The starting design was a 65-residue minibinder against a DUF1090 domain-containing protein from Alcaligenaceae. It rested on the target through its arginine-rich first helix and its third helix, with help from an aspartate-rich loop and the C-terminal tail. All structures here were modelled, and the effect of each change on binding was computed rather than measured.

Target sequence: MSALDSLFMWLSLISCAAVGDHAWVSRIRPAQAADPACDRKAAEIERQIGYAQGAGNRARLDGLRKALAANRENCTDSRLIEGLKQDIAEQQEEIDALRAEVREKESEGRYDKVKKLERKLADAQQDLKDLQQSLAEMGKP

Starting binder: VFFKRPRRIRRRIMRFLRRRLNGGGDDDDDDDDDDFDDDIEAIRNLTPAERDELIAEMEANMRFA

Here is the predicted structure of the unmutated complex.
């Protein structure tokens, strides 16, 4: 009875245990966070694609697929942020134009138009708030 | 293609199409911007399916940003 055979088998088991943990847990800090807002946008478009497929809505599906392809090809978080800043500036210009129209129609006594313009102005102001919220969320994981 | 136009014009086009496709065409105020009128004329020859496709593409590009 040789105890050396047992020791040899035991050593073989130990050498197998040392290898697997280099699965480069560096995968925990991967490049997959390079453009997180673009990734969130792509994930939402993919979710909407699933809904369009389930509903059989071919036209919506085709439009969503075009948007997803453009995101995969061209999206960066910097471009999303700059686009939102431009959208906010343009929305402010629209609000300013609507305010000018309200003043013009008030001076003409066109109170039917003033009421309609004030509804549009309120909607435009809400759109501005939504854009500002979207920009504020761009910096969040 | 007309998507190269300023984002403001694209956003106004999207609101116009959503209202029209949803049957909410009670506004008479979609009218004051010459660039907007030209863009609306370019869209008028699209089929309903082509308009739905365009709206979905524009919405995804603008809303999920």
């Amino acid at each position: 009875m040789s105890a050396l055979d047992s020791l040899f088998m035991w050593l073989s088991l130990i050498s197998c245990a040392a290898v697997g943990d280099h699965a480069w847990v560096s995968r925990i800090r991967p490049a997959q966070a390079a453009d997180p807002a673009c990734d969130r946008k792509a994930a939402e478009i993919e979710r909407q694609i699933g809904y369009a497929q389930g509903a059989g809505n071919r036209a919506r599906l085709d439009g969503l697929r075009k948007a997803l392809a453009a995101n995969r090809e061209n999206c960066t978080d910097s471009r999303l942020i700059e686009g939102l800043k431009q959208d906010i500036a343009e929305q402010q210009e629209e609000i300013d134009a609507l305010r000018a129209e309200v003043r013009e129609k008030e001076s003409e006594g066109r109170y039917d138009k003033v009421k309609k313009l004030e509804r549009k102005l309120a909607d435009a102001q809400q759109d501005l708030k939504d854009l500002q919220q979207s920009l504020a969320e761009m910096g969040k994981p | 293609v007309f998507f190269k136009r300023p984002r403001r014009i694209r956003r106004r086009i999207m609101r116009f199409l959503r209202r029209r496709l949803n049957g909410g065409g009670d506004d008479d105020d979609d009218d004051d911007d010459d660039d907007f009128d030209d863009d609306i004329e370019a869209i008028r020859n699209l089929t309903p399916a082509e308009r739905d496709e365009l709206i979905a593409e524009m919405e995804a590009n603008m809303r999920f940003a």

On binder helix 1, R7 and R11 formed salt bridges with target D87, and R15 with target D127. The acidic loop paired with target K113, R119 and K120. Helix 3 lay across target A59 to K66, with binder A60 against target I45, and F64 in the tail leaned on target E44, I45 and Q48. Each variant was built on the best design so far, the reference, and compared with it.

The first variant, R7Y with A65P, ranked better. At binder position 7, the salt bridge to target D87 gave way to a tyrosine lying against target D87, Q91 and L131, with a backbone hydrogen bond to E90. Where the terminal alanine had only grazed the surface, proline settled against target A37, R40 and M138. The pose shifted too: binder R10 took over the bridge to D87, R11 moved to target D127, and F64 reached target L80. Added nonpolar contact plausibly helped, though neither change was tested alone. Both were carried forward.

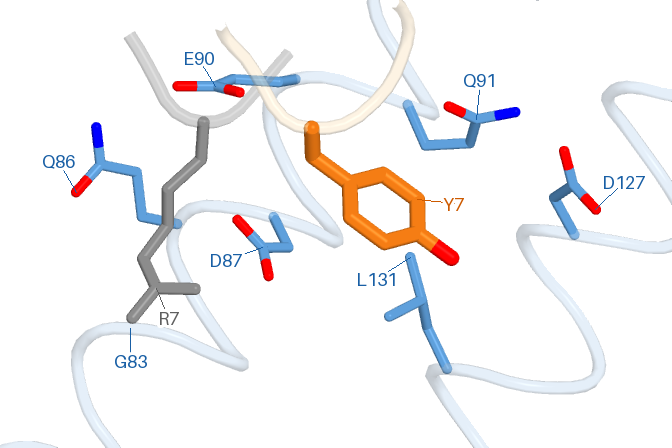
R7Y, with the old side chain in gray, the new one in orange and target residues including D87, E90, Q91 and L131 in blue. These views use one predicted model apiece and draw its polar contacts as dashes; a bond that most other predictions lack is treated as absent in the text.

With Y7N and R11H, computed binding went down sharply. The small asparagine kept only the contact with target D87, and histidine found no lasting partner in place of the bridge to target D127. Binder F64 also came away from target L80 and L84. Losing the tyrosine's broad surface is a reasonable explanation, but its share cannot be separated from that of R11H. The reference stood.

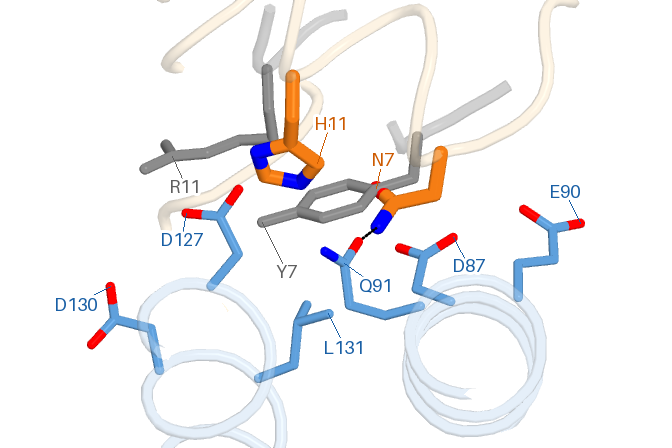
Y7N and R11H, with target D87, E90, Q91, D127 and L131.

P6A together with D31S was predicted to weaken binding greatly. Binder P6 had merely brushed target E90, D31 had no regular partner, and the variant could not be placed reliably on the target. The contacts do not explain this. Proline may have constrained the backbone leading into helix 1, but that is conjecture. Neither change was kept.

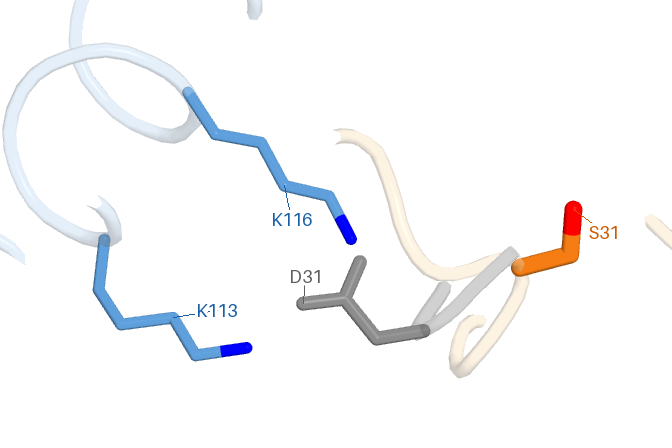
D31S, shown with target K113 and K116.

The modelled interface deteriorated badly with D52Y and F64M. Binder F64 had been nestled among target L80, L84, S134 and M138, a mostly hydrophobic patch, whereas methionine lay against target R40 in a shifted pose. Y52 gained contact with target A59 and R60, but its binder neighbour E53 lost contact with A59 and D62. A flexible methionine may anchor the tail less well than a rigid ring, although the bulkier residue at 52 could also have moved the binder. Both were dropped.

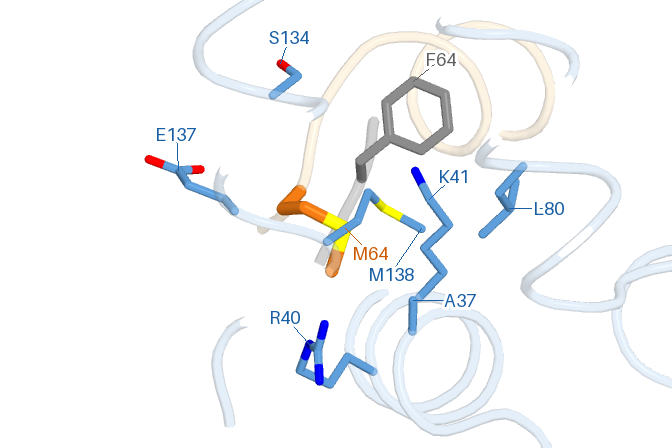
F64M among target R40, K41, L80, S134 and M138.

Next came R10L with R19Y, which ranked far worse. Leucine cannot replace the salt bridge from binder R10 to target D87, while R19 had no consistent contact to lose. That makes position 10 the likelier culprit, but the variant gave no trustworthy pose in which to check, and it was discarded.

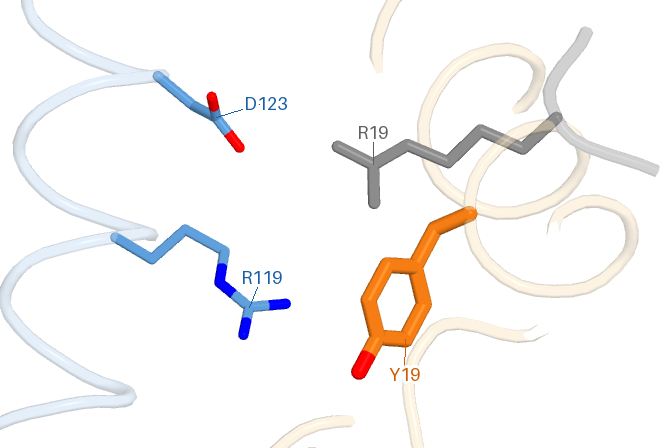
R19Y overlaid on the reference pose, with target R119 and D123.

A60S and R63D were predicted to destabilize the complex severely. Binder A60 had rested on target I45, and R63 had lightly touched target K41 and E44. The variant's placement was uncertain, so the explanation rests on chemistry: serine would bring a hydroxyl to a hydrophobic spot, and aspartate a negative charge near E44. Either could be costly, and the reference stayed.

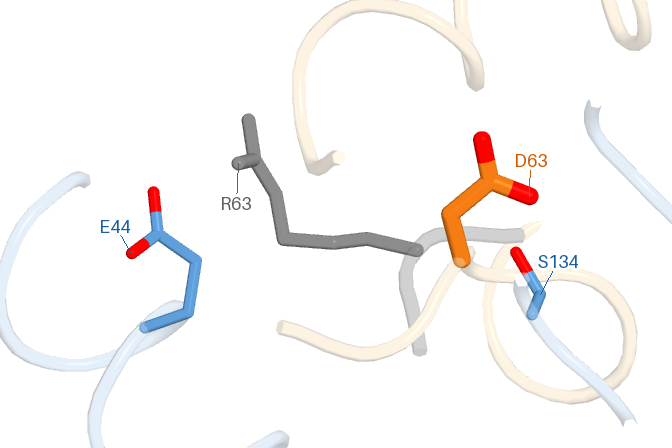
R63D, with target E44 and S134.

Combining Y7H, D31W and P65R also sent computed binding far down. No dependable pose emerged. Histidine offers less surface than the tyrosine that had covered target Q91 and L131, and arginine would put a long, charged chain where proline had met target A37, R40 and M138. Tryptophan replaced a loop residue with no settled contact. The loss cannot be assigned to any one of these, and none was retained.

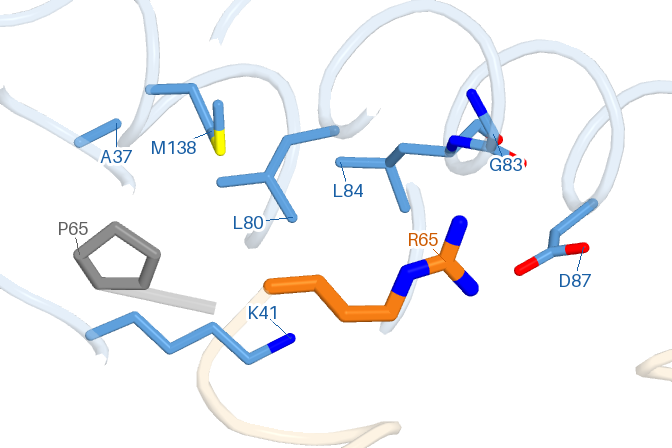
P65R superimposed on the reference pose, with target residues including A37, K41, L80 and M138.

With R11Q and F64Y, the modelled interface improved. Binder Y64 kept a ring against target L80, L84 and M138, reached L131, and made hydrogen bonds to target D87 and the backbone of G83 and L84. Binder P65 picked up target L80. Glutamine at 11 gave up the salt bridge and only skimmed target D127, so that bridge appeared dispensable. Tyrosine seems suited to a hydrophobic patch with a polar rim, though the gain belongs to the pair. This became the reference.

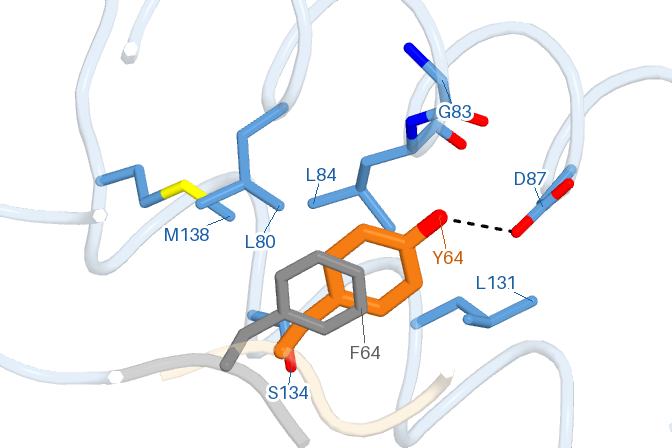
F64Y among target L80, G83, L84, D87, L131 and M138.

V1S, D28E and A60I together were predicted to strengthen binding. Binder position 1 still had no stable contact, and position 28 stayed at the fringe of target K116. Isoleucine at 60, however, touched target L64 and A67 as well as I45, suggesting that it filled hydrophobic space beyond alanine's reach, although it was not tested alone.

Other contacts rearranged. Binder E57 reached target A67, and binder R8 and R63 gained backbone hydrogen bonds to target E90 and S134 respectively, while binder N61 and R63 lost theirs to target K41. In the tail, Y64 now lay against target K41, E44 and M138, and P65 against target G83 and L84. All three changes entered the reference.

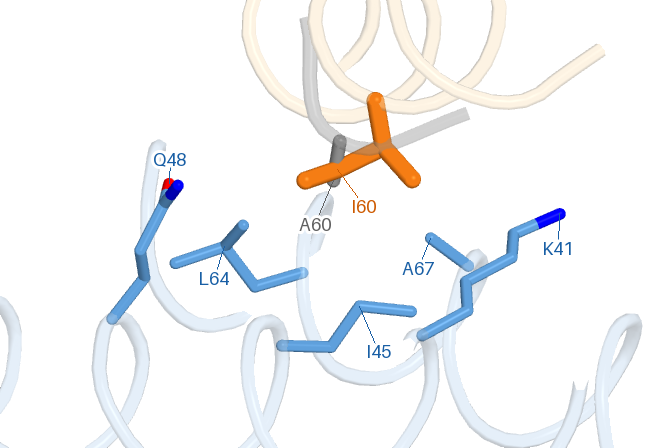
A60I, with target K41, I45, Q48, L64 and A67.

Q11R with R63K left computed binding about level. Binder Q11 had by now formed a hydrogen bond to target D127, and arginine replaced it with a salt bridge and a contact with target A124. K63 kept the backbone bond to target S134 but lost the salt bridge that R63 made with target E44, and binder R8 lost its bond to target E90. Gains and losses may have cancelled, and the reference was unchanged.

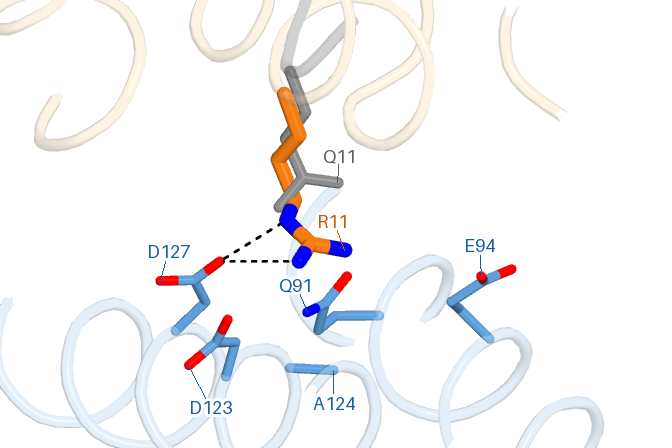
Q11R, with target Q91, E94, D123, A124 and D127.

Paired with D52T instead, Q11R ranked about the same as the reference. Arginine again bridged to target D127, and threonine sat against target A59 and R60, where aspartate had hardly reached A59. These additions brought no clear benefit, perhaps because surface contacts compete with water, and they were not adopted.

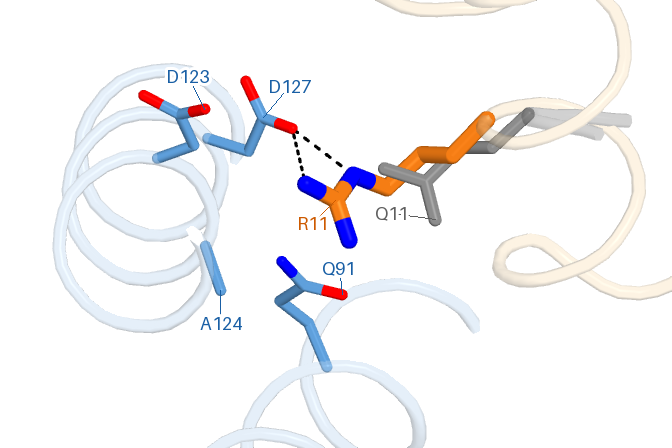
Q11R beside target Q91, D123, A124 and D127.

When Q11R was combined with E53A, computed binding went down. The bridge to target D127 formed, but binder R8 lost its bond to target E90, and alanine at 53 made no persistent contact. Binder E53 had lain against target D62 and K66 and formed a salt bridge with K66. Since the preceding Q11R variants were neutral, E53A is the likelier cause: in this setting, glutamate's contacts seem to have outweighed its repulsion from D62. The reference held.

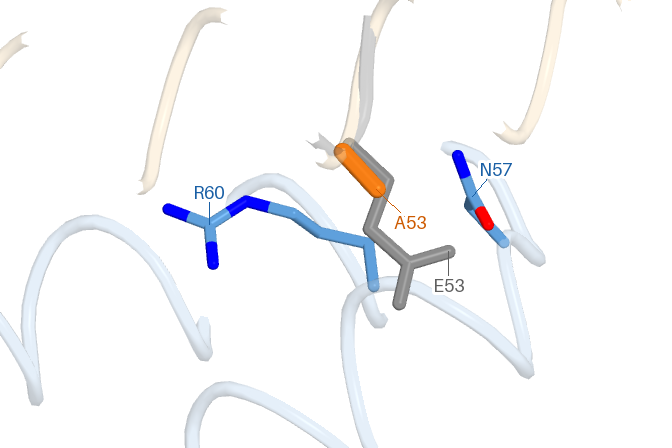
E53A, with the earlier binder overlaid on the new pose and target N57 and R60 drawn.

The variant carrying P6V, E59D and R63F ranked far worse. It could not be positioned with confidence, so only the old contacts offer clues. Binder E59 had bridged to target R60, which a shorter aspartate might struggle to reach, and phenylalanine cannot reproduce the bridge from binder R63 to target E44. The proline before helix 1 was also removed again. Any of these could have contributed, and all were set aside.

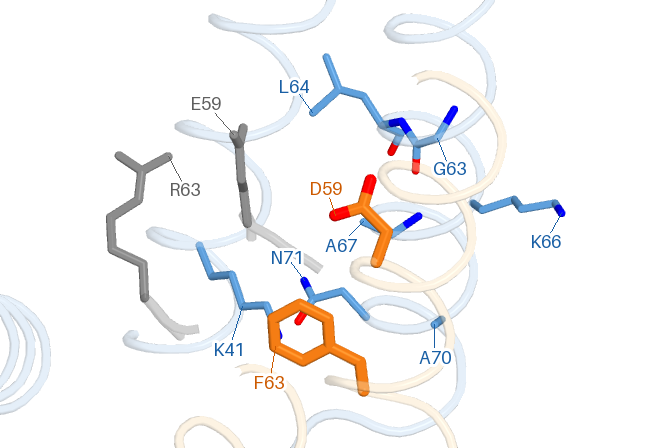
R63F and E59D laid onto the reference pose, with target residues including K41, L64, K66 and A67.

Q11R plus D31P made no appreciable difference to predicted binding. Arginine bridged to target D127 and hydrogen-bonded to target Q91, while binder position 31 remained without a regular partner. Once more arginine showed no advantage over glutamine, and the loop seemed to tolerate proline. The reference was kept.

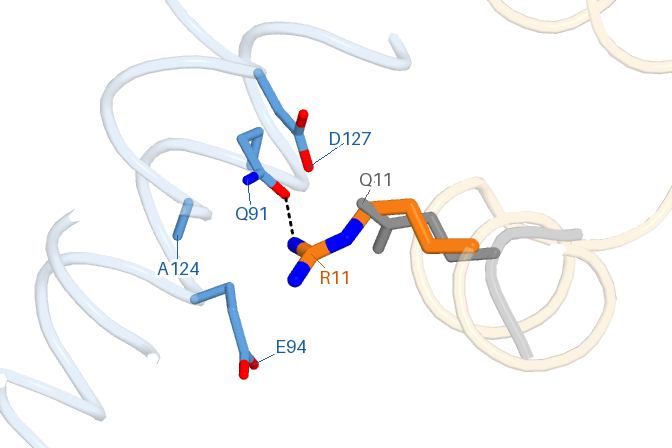
Q11R near target Q91, E94, A124 and D127.

The ranking also held steady with L21V and D34A. Neither binder loop position engaged the target consistently, before or after, which fits a neutral result. Elsewhere, binder Y7 added contact with target E90 and R63 a salt bridge to target E137, without displacing the reference.

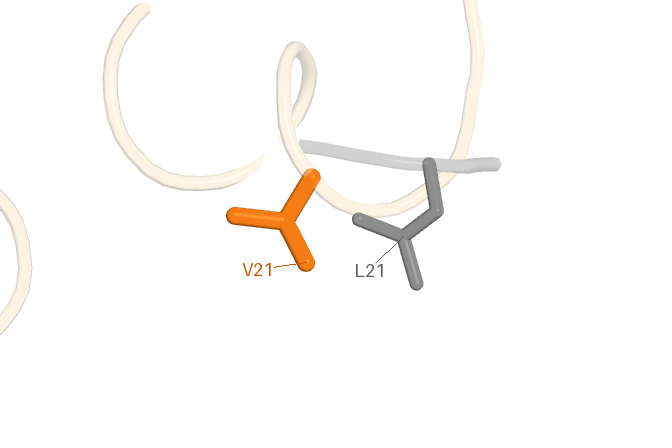
L21V, with no target residue near enough to be drawn.

R19H, D52T and E53A together left predicted binding essentially unchanged. Binder position 19 stayed uninvolved, and A53 lost the bridge to target K66, keeping only glancing contacts. Binder R8 lost its bond to target E90. Meanwhile T52 lay against target A59 and R60, binder A56 reached target L64, and Y7 gained contact with E90. This extra packing may have offset the missing glutamate, which would explain why E53A was tolerated here but not alongside Q11R. The variant was not carried forward.

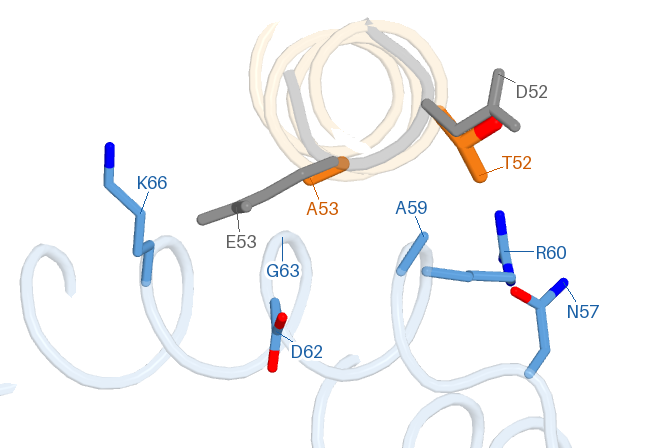
E53A and D52T, with target A59, R60, D62, G63 and K66.

The best design overall was therefore the reference established by V1S, D28E and A60I, which also carried R7Y, A65P, R11Q and F64Y. It ranked far better than the start, and its interface was predicted with confidence.

Final binder: SFFKRPYRIRQRIMRFLRRRLNGGGDDEDDDDDDDFDDDIEAIRNLTPAERDELIAEMEINMRYP

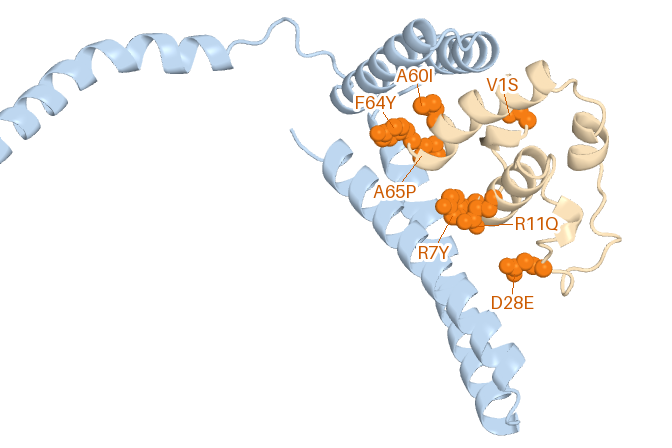
The whole final complex, with the target in pale blue, the binder in pale orange and side chains that differ from the start as orange spheres.

For this target, the predictions favor ring and branched hydrophobic side chains surrounded by matching charges, with the caveat that every change was tested in combination. On binder helix 1, that means tyrosine at 7 against target D87, Q91 and L131, arginine at 10 for D87, and either glutamine or arginine at 11 for target D127. On helix 3, they favor isoleucine at 60 against target I45, L64 and A67, glutamate at 59 for target R60, and a positive residue at 63 near target E44. Glutamate at 53 pairs with target K66, though it may be dispensable when neighbours add packing. The tail fared best with tyrosine at 64 and proline at 65, in the region of target K41, L84 and M138.

The changes to avoid are those found in the steepest predicted losses: smaller polar residues at binder position 7, serine at 60, methionine for the ring at 64, removal of the positive charge at 10 or 63, and replacement of the prolines at 6 or 65. Binder loop positions 21, 31 and 34 offered no predicted gain, and extra surface salt bridges were not enough to improve the ranking.